# Editing a nanobody against a DUF5615 domain protein

A tyrosine on one of the target's helices offers a binder both an aromatic ring to lean on and a hydroxyl for hydrogen bonding. Around it lie a leucine, a proline, a valine and several polar side chains. The target is a DUF5615 domain-containing protein from Nitrososphaerota, and the sequence shown may be just one domain of it.

Target sequence: MKKKYMTDAHLSGLAKELKAKGIDCETVHRRMRGNDDSSVKISDPEIVKFLSGKKGLTLITLDSELAEYCAQLHIPCIRVQDIVASYIDLSL

Starting nanobody (VHH): QVQLVESGGALVQPGGSLRLSCAASGFTLSGKIVRWYRQAPGKEREWVAGMYLRYGITSYEDSVKGRFTISRDDARNTVYLQMNSLKPEDTAVYYCNVYRSYNYWGQGTQVTVSS

Computed backbone of the complex, before any changes:
């Protein structure tokens, strides 16, 4: 099954870079609303609800609270800070 | 004292139905995320379903999706797991769980699906 990804709105640059590498990745606005208009906010509960109904979709986010909700509901989620820290081998 | 108590476990035949209850005392479940786990003999405890009570958002492990439904009764401070189309592989001790600075677990309720 091919994995798909969705970023929060302020990671649109990351979404573009991942797409250029052949990864199926879009912003929350593109996947949920069909456009790139980030002027209309999508709430955390809406994002969680959308993700809970999808198979093979993973959230990529900088939002620790959103990531925690996903973790508690067993919704696939990458918190960017964790990946960066792991790569740099930061000790905190 | 904070406590979670599961009930409703029983012996049922394959294809049967059962409703489990998770009643909380010492705190209010509303606004929390309540999760159901299960543990079969010789296996690790596995997540089954969860509900974010404030928003009514639910999620289910793939093998139970479409067969199990989580619901709530705020007046009784209770969450339910309705289990339909039960299979022998659903046999396990079922636990409910809430995270409130620590993970709180009930003592579990035994579900046995056997012909």
């Amino acid at each position: 099954m091919k994995k798909k990804y969705m970023t929060d709105a302020h990671l649109s640059g990351l979404a573009k870079e991942l797409k250029a590498k052949g990864i199926d990745c879009e912003t929350v606005h593109r996947r949920m609303r069909g456009n790139d208009d980030s002027s209309v906010k999508i709430s955390d509960p809406e994002i969680v609800k959308f993700l809970s109904g999808k198979k093979g979709l993973t959230l990529i986010t900088l939002d620790s609270e959103l990531a925690e909700y996903c973790a508690q509901l067993h919704i696939p989620c990458i918190r960017v800070q964790d990946i960066v820290a792991s790569y740099i081998d930061l000790s905190l | 004292q904070v406590q979670l108590v599961e009930s409703g476990g029983a012996l049922v035949q394959p294809g049967g139905s059962l409703r489990l209850s998770c009643a909380a005392s010492g705190f209010t479940l509303s606004g929390k995320i309540v999760r159901w786990y299960r543990q079969a003999p010789g296996k690790e405890r596995e997540w089954v379903a969860g509900m974010y009570l404030r928003y009514g958002i639910t999620s289910y492990e793939d093998s139970v999706k479409g067969r199990f439904t989580i619901s709530r009764d705020d007046a009784r401070n209770t969450v339910y797991l309705q289990m339909n189309s039960l299979k022998p592989e659903d046999t396990a001790v079922y636990y409910c769980n809430v995270y409130r600075s620590y993970n709180y677990w009930g003592q579990g309720t035994q579900v046995t699906v056997s012909s």

All structures and binding effects described here are computed, not measured. Residues are numbered sequentially along each chain, with no antibody numbering scheme.

The starting nanobody meets the target mainly through its CDR2 loop. Outside that loop, its Ile33 rests on the target's Tyr69, Gln72 and Leu73, its Arg35 on Gln72, and its framework Trp47 on Leu73 and His74. Each step edits the nanobody and is compared with the incumbent, the best design so far.

## Ile57 to Phe

Ile57, in CDR2, sits against the target's helical Pro45, Val48 and Lys49. What happens when it becomes phenylalanine?

Predicted binding is much weaker, and the variant has no reliable pose from which to read contacts. Both side chains are hydrophobic, so shape is the likely problem: a broad, flat ring may not fit where a compact, branched chain does. The starting design remains the incumbent.

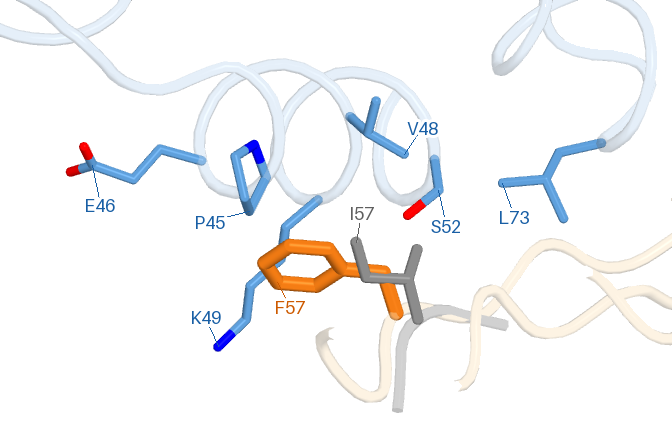
Ile57 to Phe, with the old side chain in gray, the new one in orange and target residues, including Pro45, Val48 and Lys49, in blue. In every panel, a dashed line is a polar contact in that particular model; the text goes by what most predictions agree on, which may be fewer bonds.

## Ser59 to Asp

Ser59, in CDR2, touches the target's Leu73 and hydrogen bonds to its backbone. How does aspartate fare here?

The edit brings a large predicted loss and is dropped. The complex is too uncertain to assign contacts. Serine's hydroxyl can donate a hydrogen bond, whereas charged aspartate cannot, and placing a carboxylate near a backbone carbonyl and a greasy leucine is probably costly.

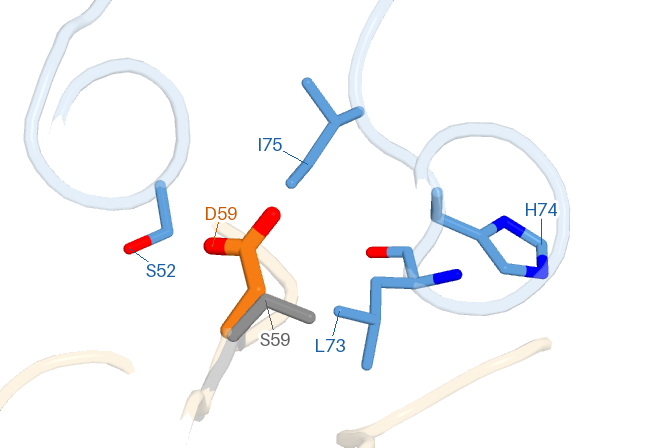
Ser59 to Asp, overlaid on the earlier pose, with the target's Ser52, Leu73, His74 and Ile75.

## Thr58 to Gly

Thr58, in CDR2, only grazes the target's Ser52. What follows from replacing it with glycine?

This is expected to hurt, and no dependable pose emerges. So faint a contact hardly explains the loss. Glycine may instead loosen the backbone between the binder's Ile57 and Ser59, both of which touch the target. Threonine stays.

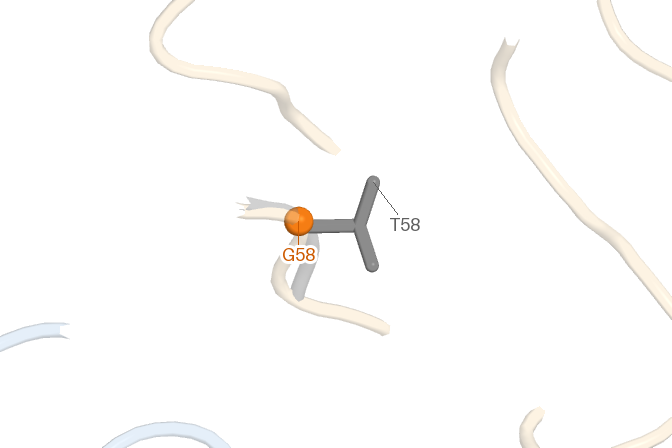
Thr58 to Gly, with no target residue near enough to be drawn.

## Tyr52 to Phe and Tyr55 to Met

In CDR2, the binder's Tyr52 leans on the target's Tyr69 and hydrogen bonds to it, while Tyr55 rests on the target's Pro45. What do phenylalanine at 52 and methionine at 55 do together?

Predicted binding is weaker, with the docking left uncertain, and neither edit is kept. Phenylalanine lacks the hydroxyl for the hydrogen bond, and methionine gives up a ring, a good partner for proline. Either change could be responsible.

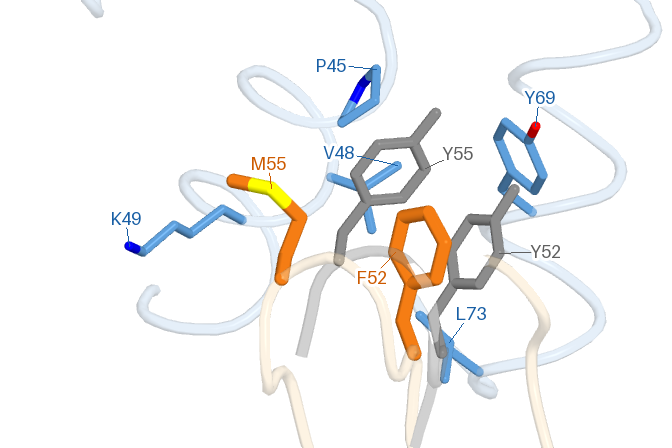
Tyr52 to Phe and Tyr55 to Met, with target residues including Pro45 and Tyr69.

## Ile57 to Trp and Tyr99 to His

Ile57 contacts the target's Pro45, Val48 and Lys49, while Tyr99, in CDR3, just brushes the target's Gln72. How does the nanobody respond to tryptophan at 57 and histidine at 99?

A large predicted loss rules out the pair, which yields no trustworthy pose. Tryptophan is bulkier still than phenylalanine, so crowding at 57 is plausible, though the histidine's share is unknown.

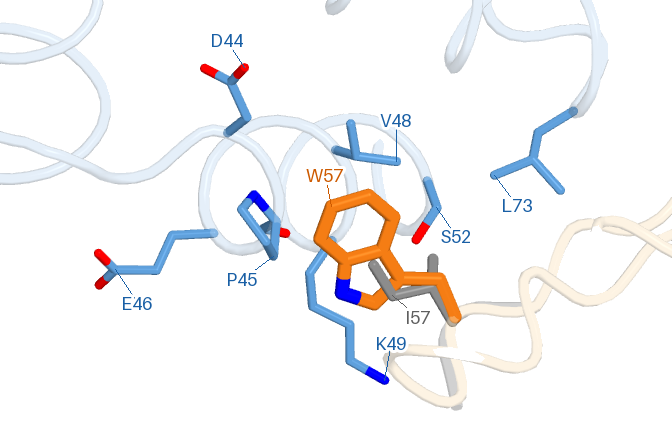
Ile57 to Trp, overlaid on the earlier pose, with target residues including Pro45, Val48 and Lys49.

## Tyr55 to Arg and Ile57 to Tyr

The binder's Tyr55 and Ile57 both touch the target's Pro45, and Ile57 also reaches Val48 and Lys49. What comes of arginine at 55 with tyrosine at 57?

Together they are expected to hurt badly, so the incumbent stands. The variant cannot be placed with confidence. It trades the ring beside the proline for a flexible, charged chain and again puts a ring at 57, and both changes could disturb this largely nonpolar patch.

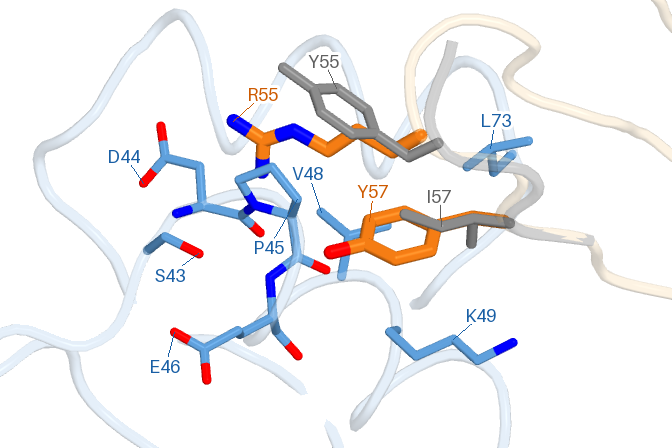
Tyr55 to Arg and Ile57 to Tyr, overlaid on the earlier pose, with target residues including Pro45, Glu46, Val48 and Lys49.

## Tyr52 to Arg and Tyr55 to Lys

These binder tyrosines meet the target's Tyr69 and Pro45, respectively. What is the effect of making the first arginine and the second lysine?

Predicted binding is far weaker, and the pair is discarded. With no settled pose, the reason is a guess: long, positively charged chains may pack poorly against those target rings and be costly to shield from water. Their separate effects are unknown.

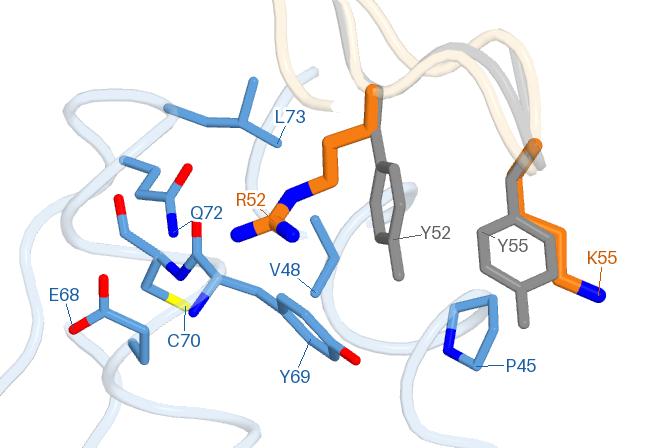
Tyr52 to Arg and Tyr55 to Lys, overlaid on the earlier pose, with target residues including Pro45, Glu68 and Tyr69.

## Tyr52 to Gln and Ile57 to Tyr

The binder's Tyr52 hydrogen bonds to the target's Tyr69, and Ile57 lies on the helix bearing Pro45, Val48 and Lys49. Where do glutamine at 52 and tyrosine at 57 leave the design?

The result is another large predicted loss, without a credible pose, and the incumbent is unchanged. Since a ring at 57 is already unfavorable on its own, this step says little about glutamine at 52.

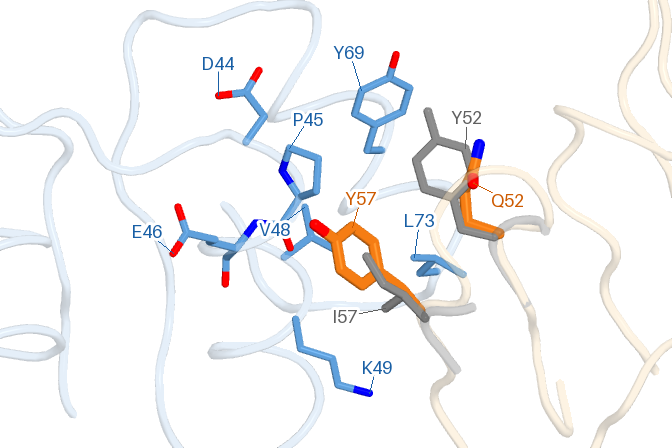
Tyr52 to Gln and Ile57 to Tyr, overlaid on the earlier pose, with target residues including Pro45, Val48, Lys49 and Tyr69.

## Gly50 to Arg

Gly50, in CDR2, makes only glancing contact with the target's Leu73. What does arginine do in its place?

It is expected to hurt severely, and the binding geometry becomes unclear. Having no side chain, glycine probably leaves room for the target's leucine to approach the surrounding binder residues. Arginine would push bulk and charge into that space. Glycine is retained.

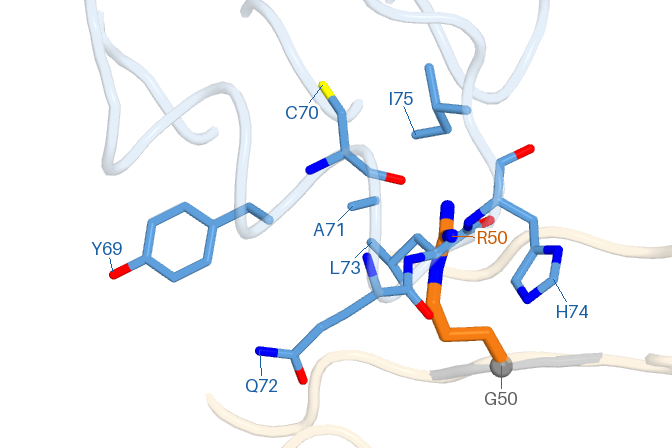
Gly50 to Arg, overlaid on the earlier pose, with target residues including Tyr69, Gln72, Leu73 and His74.

## Tyr55 to Trp

The binder's Tyr55 lies against the target's Pro45. How does tryptophan compare?

Predicted binding is weaker, and the variant's placement is unreliable. Being aromatic is apparently not enough here, and the larger ring system may sit less well on the proline. Tyrosine stays.

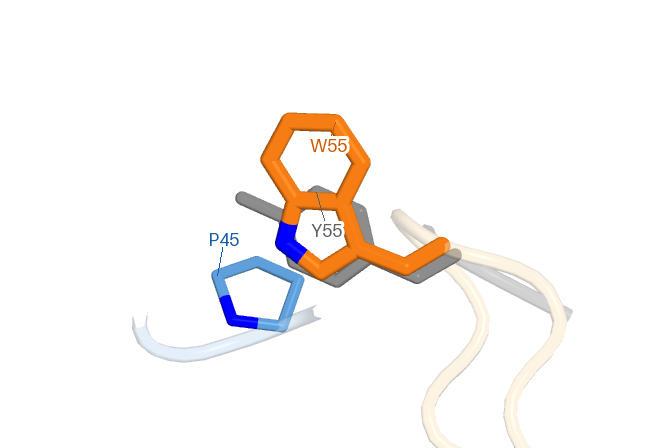
Tyr55 to Trp beside the target's Pro45.

## Leu53 to Val

Leu53, in CDR2, has no lasting contact with the target. What happens when it shortens to valine?

The edit is expected to help, and this variant becomes the incumbent. Valine makes no steady contact either, so the contacts do not explain the gain. Branching close to the backbone might steady the loop that carries the binder's Tyr52 and Tyr55.

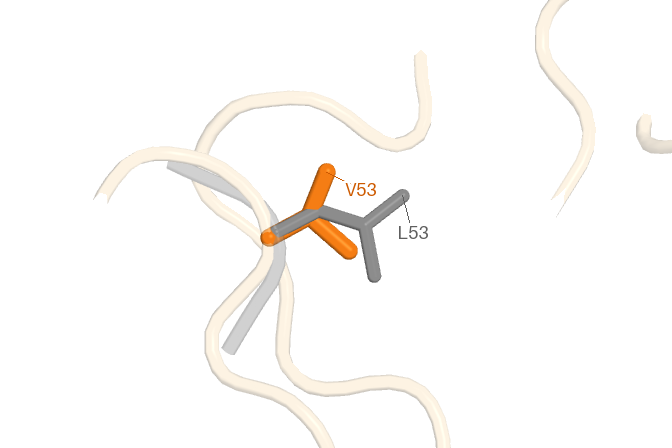
Leu53 to Val, with no target residue close enough to appear.

## Tyr55 to Arg and Ser59 to Asp

In the new incumbent, Tyr55 still touches the target's Pro45, and Ser59 still bonds to the backbone of the target's Leu73. What do arginine at 55 and aspartate at 59 bring?

They bring a large predicted loss and no convincing pose, so both are dropped. Aspartate at 59 is strongly unfavorable alone in the starting design and could account for this, leaving arginine's role unresolved.

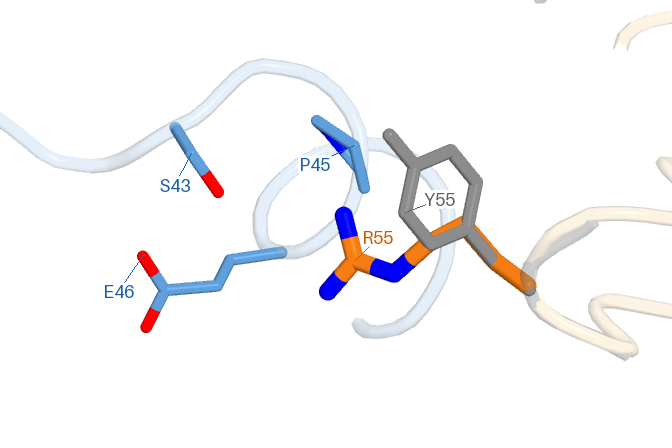
Tyr55 to Arg, overlaid on the earlier pose, with the target's Ser43, Pro45 and Glu46.

## Arg54 to Lys

Arg54, in CDR2, does not consistently touch the target. Does lysine make a difference?

Predicted binding is essentially unchanged, and the incumbent keeps its arginine. Lysine also stays clear of the target and preserves the positive charge, which probably explains the neutral result.

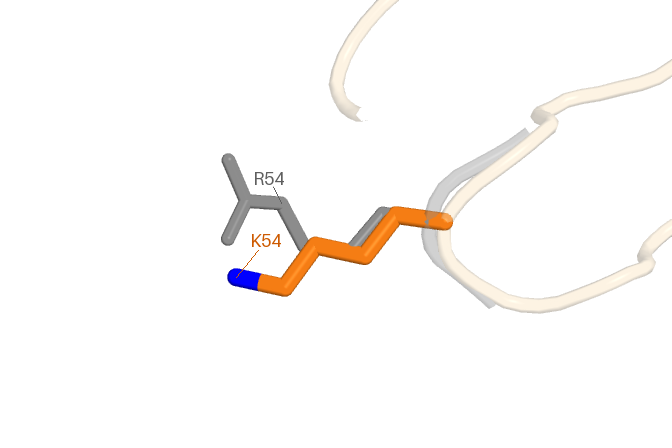
Arg54 to Lys, with no target residue within drawing range.

## Ser101 to Gly and Tyr102 to Arg

Neither of these CDR3 residues makes steady contact with the target. What follows when Ser101 becomes glycine and Tyr102 becomes arginine?

Predicted binding is stronger, and both edits join Val53 in the incumbent. Neither new residue gains a stable contact, so the interface offers no direct explanation. Altered loop shape or charge might contribute, and the gain cannot be assigned to either edit alone.

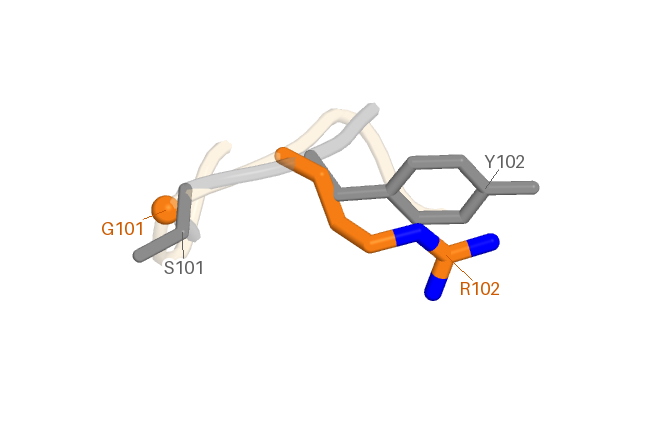
Ser101 to Gly and Tyr102 to Arg, with no target residue near enough to show.

## Tyr52 to Asp

In the current incumbent, the binder's Tyr52 still leans on the target's Tyr69 but no longer shows the hydrogen bond. How does aspartate fare?

It gives a predicted gain and is carried forward. Asp52 both touches the target's Tyr69 and hydrogen bonds to it. A carboxylate is a good acceptor for a tyrosine hydroxyl, and the short side chain may position it well. The earlier losses with phenylalanine, arginine and glutamine here all involve a second edit, so they offer no clean comparison.

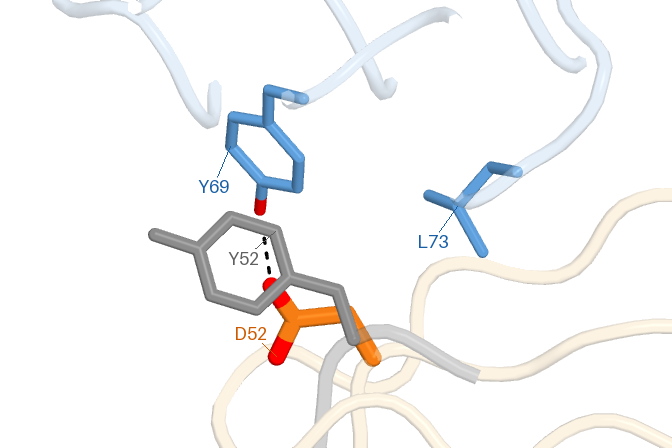
Tyr52 to Asp, with the target's Tyr69 and Leu73.

## Gly56 to Ser

Gly56 lies between the binder's Tyr55 and Ile57 and has no persistent target contact. What does serine change?

Little changes in predicted binding, and glycine is kept. Serine also stays off the target, and the loop seems able to accommodate a small side chain here.

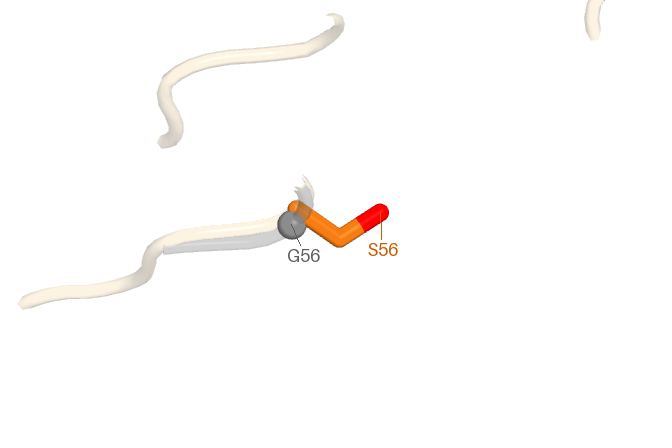
Gly56 to Ser, with no target residue close enough to be drawn.

## Ser59 to Tyr

Ser59 touches the target's Leu73 and hydrogen bonds to its backbone. What happens with tyrosine there?

Predicted binding stays about level, so the incumbent retains serine. Tyr59 loses the backbone bond but spreads across the target's Ser52, Leu73, His74, Ile75 and Pro76. Broader packing may offset the missing bond. Evidently a large side chain fits, which suggests that aspartate's problem here is its charge.

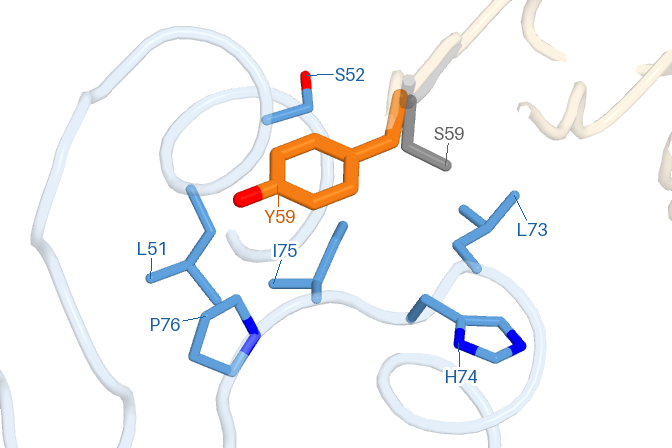
Ser59 to Tyr, with target residues including Ser52, Leu73, His74, Ile75 and Pro76.

## Ile57 to Lys

Ile57 still rests on the target's Pro45, Val48 and Lys49. How does lysine do in its place?

The predicted loss is large, no firm pose is found, and isoleucine stays. Lysine gives up compact hydrophobic packing and brings a positive charge near the target's Lys49. Taken with the aromatic variants, this suggests that both shape and nonpolar character matter here.

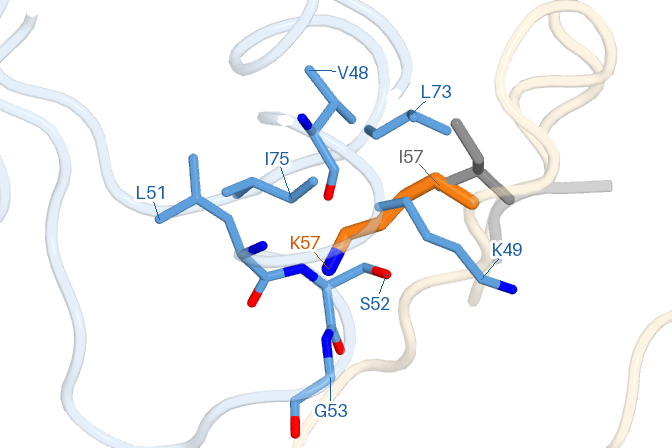
Ile57 to Lys, overlaid on the earlier pose, with target residues including Val48, Lys49, Ser52 and Leu73.

## The resulting design

The best design overall carries Tyr52 to Asp, Leu53 to Val, Ser101 to Gly and Tyr102 to Arg. Its predicted binding is much stronger than that of the starting nanobody, though the modelled interface is only moderately certain.

Final sequence: QVQLVESGGALVQPGGSLRLSCAASGFTLSGKIVRWYRQAPGKEREWVAGMDVRYGITSYEDSVKGRFTISRDDARNTVYLQMNSLKPEDTAVYYCNVYRGRNYWGQGTQVTVSS

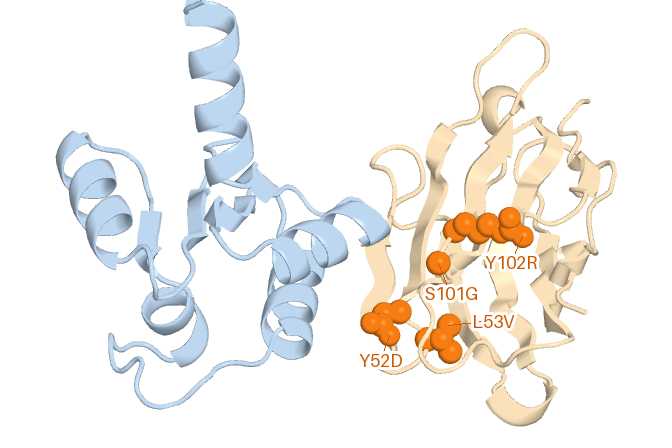
The whole final complex, with the target in pale blue, the binder in pale orange and the side chains that differ from the start as orange spheres.

## What this target wants from a binder

The predictions favor close, largely nonpolar packing with well-placed hydrogen bonds. The binder's Ile33 covers the target's Tyr69, Gln72 and Leu73, and its Trp47 meets His74, though neither is tested by an edit. Against the target's Pro45, Val48 and Lys49, the preferred residues are compact, branched isoleucine at binder position 57 and tyrosine at 55, beside the proline. For the target's Tyr69, the favored partner is a short hydrogen-bond acceptor, aspartate, at binder position 52. Near the target's Leu73, binder position 59 takes either serine for a backbone bond or tyrosine for wider packing.

Away from the contacts, the predictions favor valine at binder position 53 and the pairing of glycine at 101 with arginine at 102, for reasons that remain unclear. They argue against rings or lysine at 57, aspartate at 59, tryptophan at 55, glycine at 58, and filling the space at Gly50 with arginine.